Client: How does this minibinder sit on its target, a nucleotidyltransferase from Bacillaceae?

Target: MRDAPELKRIREEAKQVLLEGPDLWSESVIREKRYFITDLLEDFIGCSSRDEGIFIAGSLAERTGDFILRTNKCWSGSSKWLLRALKRHDPTIAGQFSDAFDRYYRNGEKESVIQLVDEAMVPHGGRLFEGFSIGKDT

Starting binder: SILRALEEVFVEKRGDEEATVQIARVFQELEGVDESDEEAVEEVIRRIVSPAYFRLIIEAARRNQ

A model of the two together, with the target as the first chain:
Amino acid sequence: MRDAPELKRIREEAKQVLLEGPDLWSESVIREKRYFITDLLEDFIGCSSRDEGIFIAGSLAERTGDFILRTNKCWSGSSKWLLRALKRHDPTIAGQFSDAFDRYYRNGEKESVIQLVDEAMVPHGGRLFEGFSIGKDT
Amino acid sequence: SILRALEEVFVEKRGDEEATVQIARVFQELEGVDESDEEAVEEVIRRIVSPAYFRLIIEAARRNQ
Repeated sequence: MRDAPELKRIREEAKQVLLEGPDLWSESVIREKRYFITDLLEDFIGCSSRDEGIFIAGSLAERTGDFILRTNKCWSGSSKWLLRALKRHDPTIAGQFSDAFDRYYRNGEKESVIQLVDEAMVPHGGRLFEGFSIGKDT
Repeated sequence: SILRALEEVFVEKRGDEEATVQIARVFQELEGVDESDEEAVEEVIRRIVSPAYFRLIIEAARRNQ
């Protein structure tokens, strides 16, 4: 029979892991993420194909959500867990996500997505177009 | 039991960020679930963790029987 205090400690540890959050990304990781998000955003802005835009938007949602969460010491997630994590972090940002991507998927409106992605990066220097090489970041 | 296997995999996977978070979310979602109902516990696990971690937990449960 399992010891009740041991079970309680495991459950409390799990709760503490979720509350504590992940280690913060290094500055070099943040620069790498800004570069790849900027690249996706430029593809999205310049995209004339709705079908391609739908796939790019999916990638933007995931990467931007991860960026916001990890730069604020929050666990990310996939699918519904990404939305849940965003809501837990900042319900206003989560609402902006749902609204921006719903506007794009329903109506092809890009501006709210562009603005959301830009605003996520502003505290960390904004878009990063140049001066970054993958694997050479010292 | 499947619940014991879940606990063992959680302890074993300390340091693995993805496994730890997914299993911790299972524990959170088990609040309010009848833990003696093995099928209910299994369904919560299946719904939350990746297929790879689900197989790992099921295999651990079989070894403990």

Consultant: Mainly through its first two helices. Binder F10, A24 and F27 cover a helical stretch of the target that includes I10, A14 and L18, while binder V21 and I48 meet target W75 and W81, respectively. All structures and binding effects here come from computation, not measurement.

Client: For the first step, say whether N64L raises binding.

Consultant: It doesn't; predicted binding is flat. Neither asparagine nor leucine at this helix 4 position holds on to the target, so we keep the starting design.

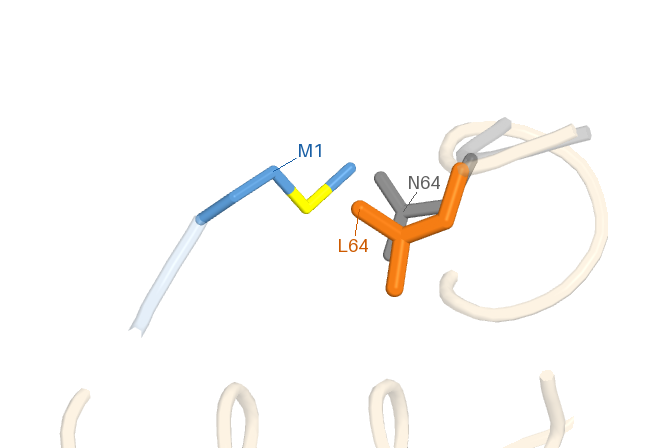
N64L near target M1, with the old side chain gray, the new one orange and target residues blue. Only one of the repeated predictions is pictured each time, with dashes for its possible hydrogen bonds; the description keeps to bonds found in a majority of the models.

Client: If we make R25Y, do we lose affinity?

Consultant: No, we gain a great deal of predicted affinity. In helix 2, the arginine lies against target L18 and hydrogen-bonds to the backbone of target S76, but also sits near the positive target R88. Tyrosine gives up that bond and packs against both L18 and R88, probably replacing repulsion with a favorable contact. This becomes the best design so far, and the next swap builds on it.

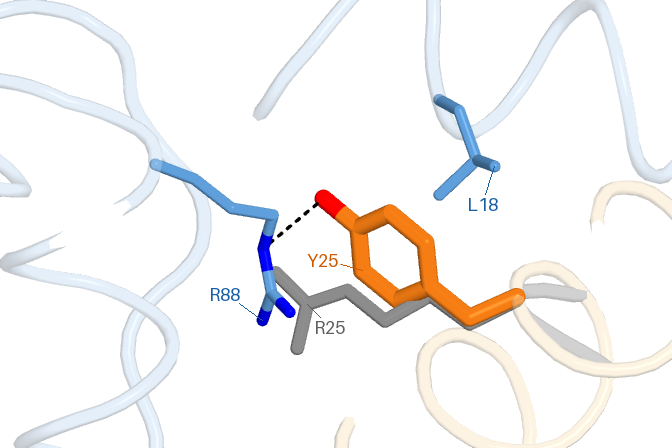
R25Y with target L18 and R88.

Client: Estimate whether I48K improves, impairs, or maintains binding.

Consultant: It likely maintains it. This helix 3 residue now hydrogen-bonds to target W81 through the backbone, which lysine can do too. The added charge near target R88 has no evident cost, but I48 stays.

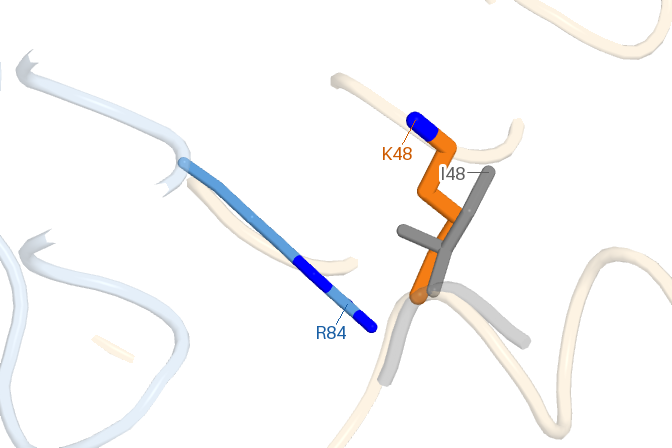
I48K with target R84.

Client: Does F27Q weaken the interaction?

Consultant: Yes, the predicted interaction is far weaker. The helix 2 phenylalanine rests on target I10, R11 and A14, whereas with glutamine the binder has no reliable placement. A polar amide presumably cannot replace the ring on that largely nonpolar surface.

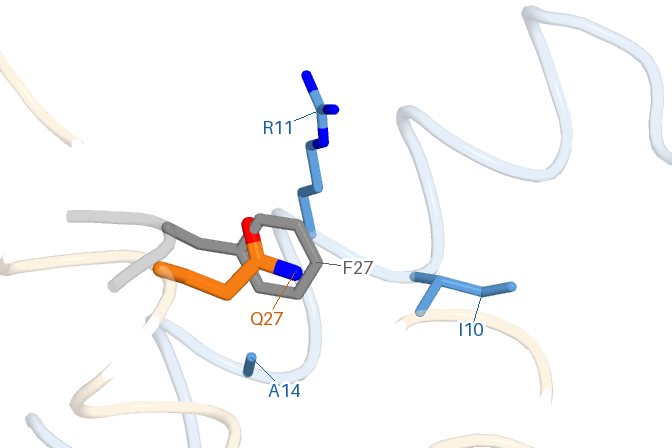
F27Q with target I10, R11 and A14.

Client: Say whether E17R raises binding.

Consultant: It doesn't; it lowers predicted binding. The glutamate, in helix 2, forms a salt bridge with target R70 and touches target W75. Arginine keeps only the W75 contact, and its positive charge may be unwelcome near R70. Binder T20 and Q22 also lose their contacts with target V17 and W81.

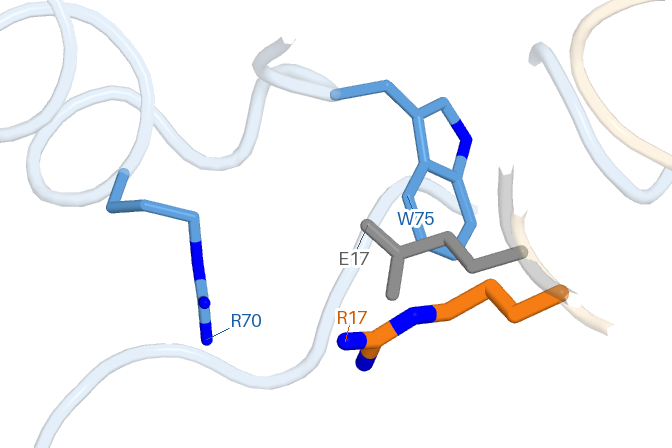
E17R with target R70 and W75.

Client: If we make F27E, do we lose affinity?

Consultant: Yes, predicted affinity falls sharply, and again no dependable pose emerges. Glutamate could in principle pair with target R11, but that apparently cannot make up for stripping the ring from target I10 and A14.

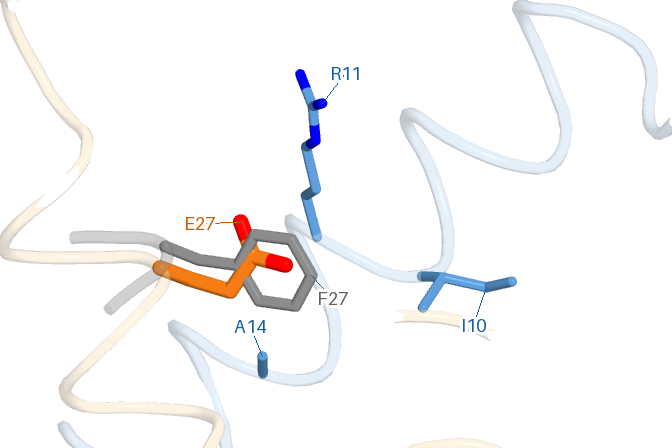
F27E with target I10, R11 and A14.

Client: Estimate whether F10N improves, impairs, or maintains binding.

Consultant: It likely impairs it severely. From helix 1, phenylalanine spans target I10, E13 and A14. Asparagine only grazes I10, and binder E7 loses its contact there as well. The small polar side chain probably leaves this patch poorly covered.

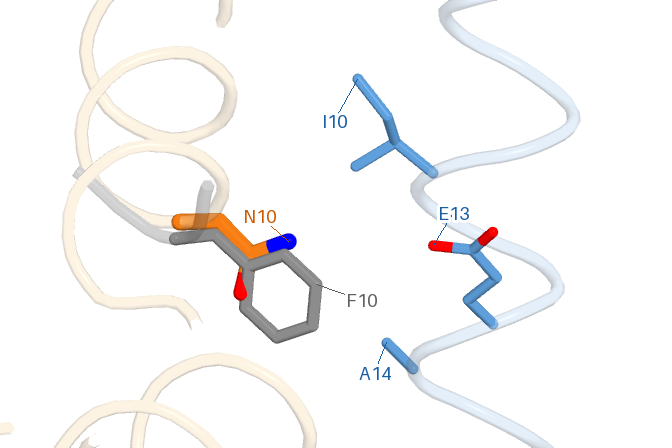
F10N with target I10, E13 and A14.

Client: Does S50L weaken the interaction?

Consultant: No, the modelled interaction is essentially unaffected. Serine and leucine both touch target W81 from this binder loop, though with leucine, binder Q22 no longer does. Extra nonpolar bulk brings no apparent net benefit, so S50 stays.

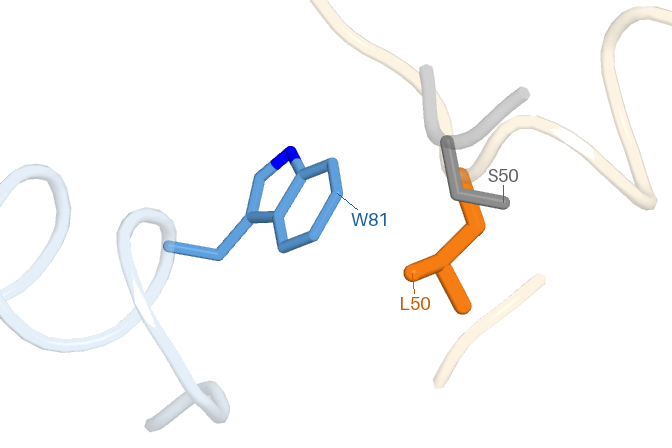
S50L with target W81.

Client: Say whether Q28I raises binding.

Consultant: It doesn't; computed binding drops. Glutamine in helix 2 leans on target L18. Isoleucine keeps that contact and adds target K15, which also gains a salt bridge with binder E31. These additions don't explain the loss, and they show that more contacts need not mean a better design.

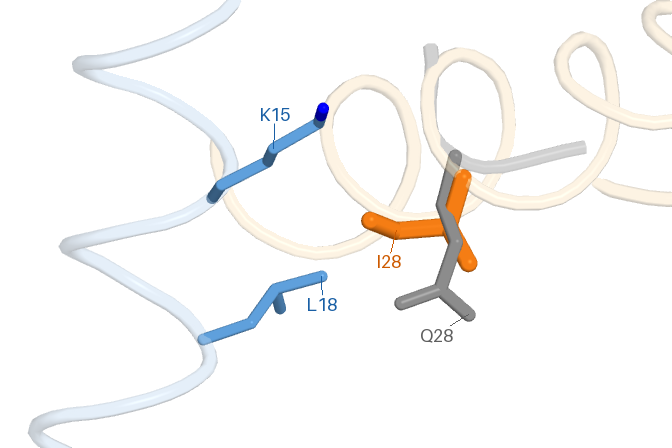
Q28I with target K15 and L18.

Client: If we make E17H, do we lose affinity?

Consultant: No, predicted affinity is kept. Like arginine, histidine still touches target W75 but loses the bridge to target R70, along with the contacts of binder T20 and Q22. The bridge thus seems dispensable, and arginine's penalty may come from its charge or length, since histidine is shorter and mostly neutral. With no gain, we keep E17.

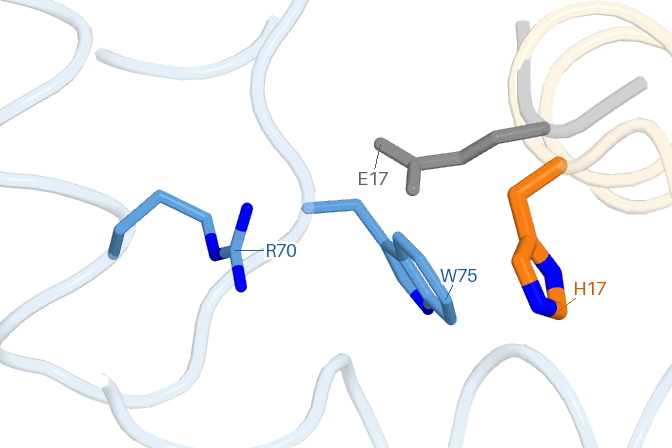
E17H with target R70 and W75.

Client: Estimate whether A24F improves, impairs, or maintains binding.

Consultant: It likely impairs it badly. The helix 2 alanine nestles against target A14 and L18, and with phenylalanine the binder finds no convincing position. The helices probably approach too closely here to admit a ring.

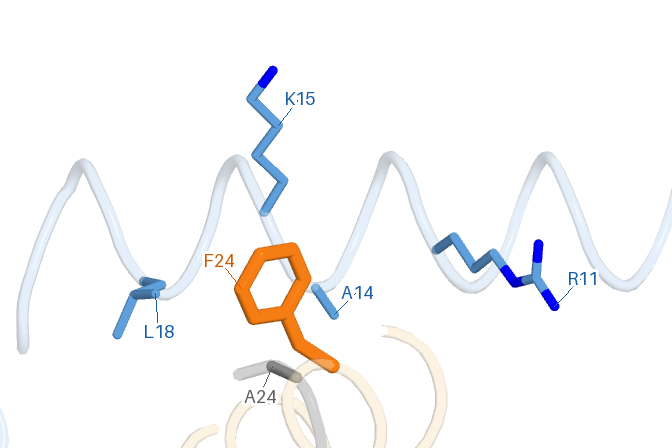
A24F with target R11, A14, K15 and L18.

Client: Does F10W weaken the interaction?

Consultant: No, it is expected to be about as strong. Tryptophan covers target I10, E13 and A14 as phenylalanine does, and adds a hydrogen bond to E13, while binder V11 slips off target I10. Set beside asparagine, this suggests that a broad ring is what matters. F10 stays.

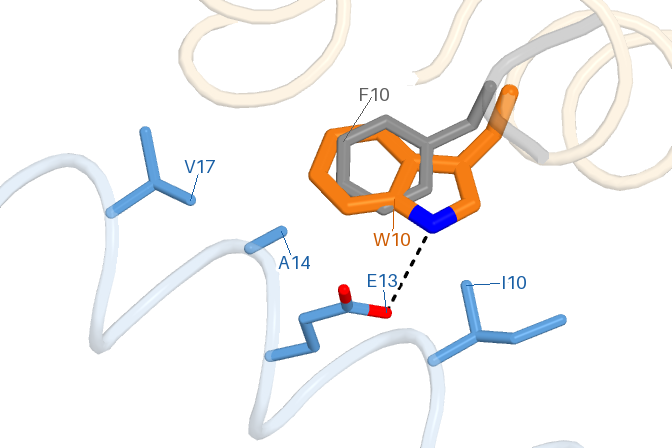
F10W with target I10, E13, A14 and V17.

Client: Say whether E7W raises binding.

Consultant: It doesn't; modelled binding is level. In the best design so far, this helix 1 glutamate touches target L7 and I10 and forms a salt bridge with target R11. Tryptophan trades the bridge for added contact with target D3 and E6, perhaps an even exchange, and we don't adopt it.

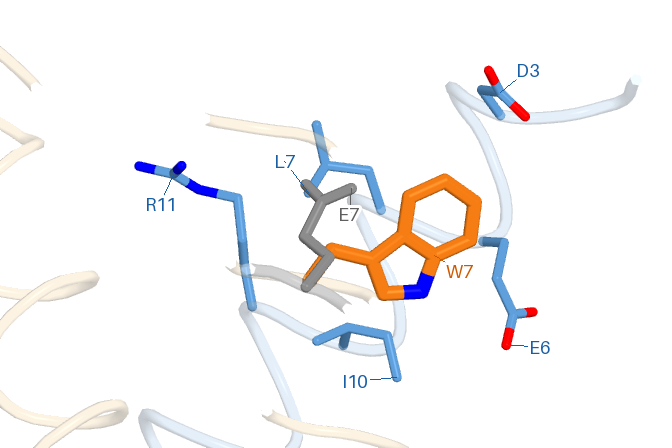
E7W with target D3, E6, L7, I10 and R11.

Client: If we make E7A, do we lose affinity?

Consultant: No, we gain predicted affinity. Alanine drops the bridge to target R11 and touches only target I10. Binder L3 now reaches target L7, while binder F27 loses target A14. Tryptophan also removes the charge without helping, so the benefit may lie in a small, helix-friendly residue that lets helix 1 settle. R25Y+E7A is now the best design so far, and we continue from it.

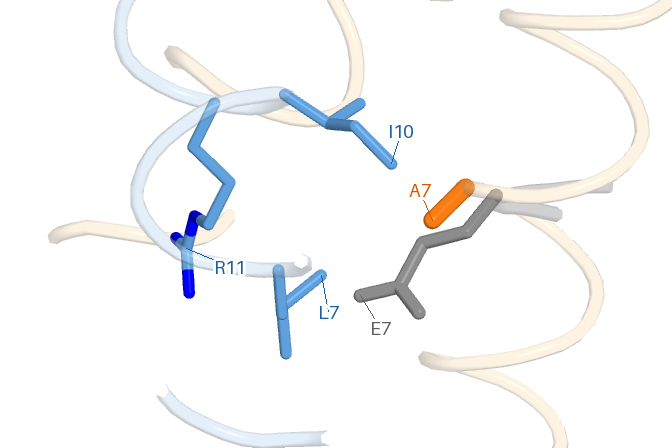
E7A with target L7, I10 and R11.

Client: Estimate whether R47M improves, impairs, or maintains binding.

Consultant: It likely impairs it. Arginine and methionine at this helix 3 position make the same backbone hydrogen bond to target R84, so the contacts leave the loss unexplained.

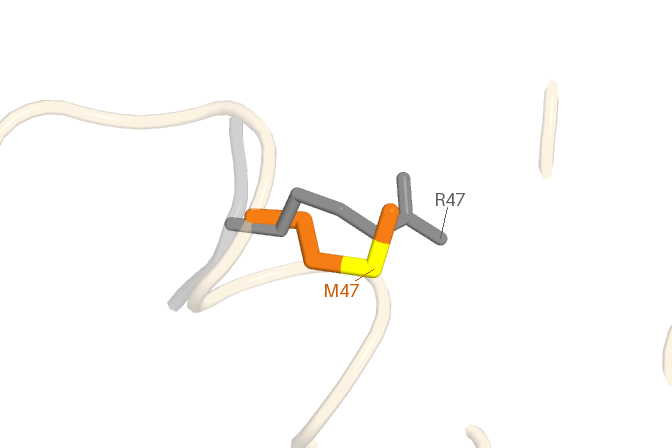
R47M, with no target residue close enough to be drawn.

Client: Does L3V weaken the interaction?

Consultant: No, the predicted interaction hardly changes. Valine in helix 1 meets target L7 just as leucine does, while binder F27 shifts from target I10 to A14. Either nonpolar residue seems adequate, and L3 stays.

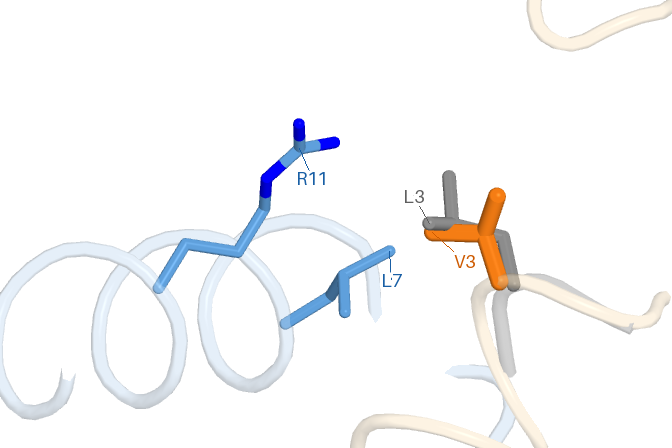
L3V with target L7 and R11.

Client: Which design is best overall?

Consultant: R25Y+E7A, which has a confidently modelled interface and is predicted to bind far better than the start.

Final binder: SILRALAEVFVEKRGDEEATVQIAYVFQELEGVDESDEEAVEEVIRRIVSPAYFRLIIEAARRNQ

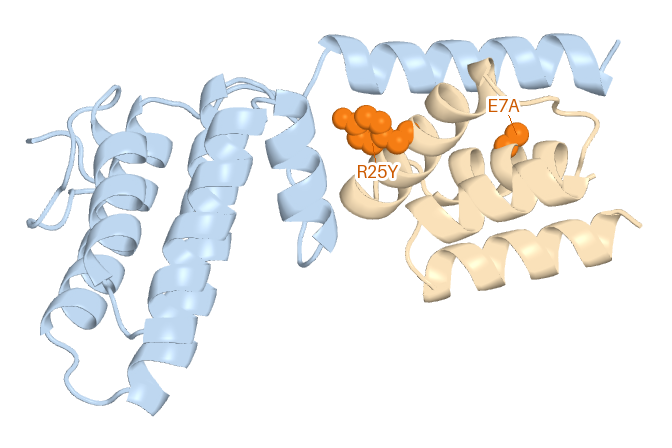
The final complex, with the target pale blue, the binder pale orange and the side chains changed by R25Y+E7A as orange spheres.

Client: So what does this target want from a binder?

Consultant: The predictions favor nonpolar cover for its helix around I10, A14 and L18: phenylalanine or tryptophan at binder position 10, phenylalanine at 27, and little bulk at 24. They favor tyrosine over arginine at binder 25, facing target L18 and R88, and alanine at binder 7, against target I10. Binder Q28 and R47 are worth keeping, for unclear reasons, while positions 3, 48, 50 and 64 tolerate the swaps tried. Avoid trading the rings at binder 10 or 27 for polar side chains, crowding binder 24, or placing arginine at binder 17, near target R70.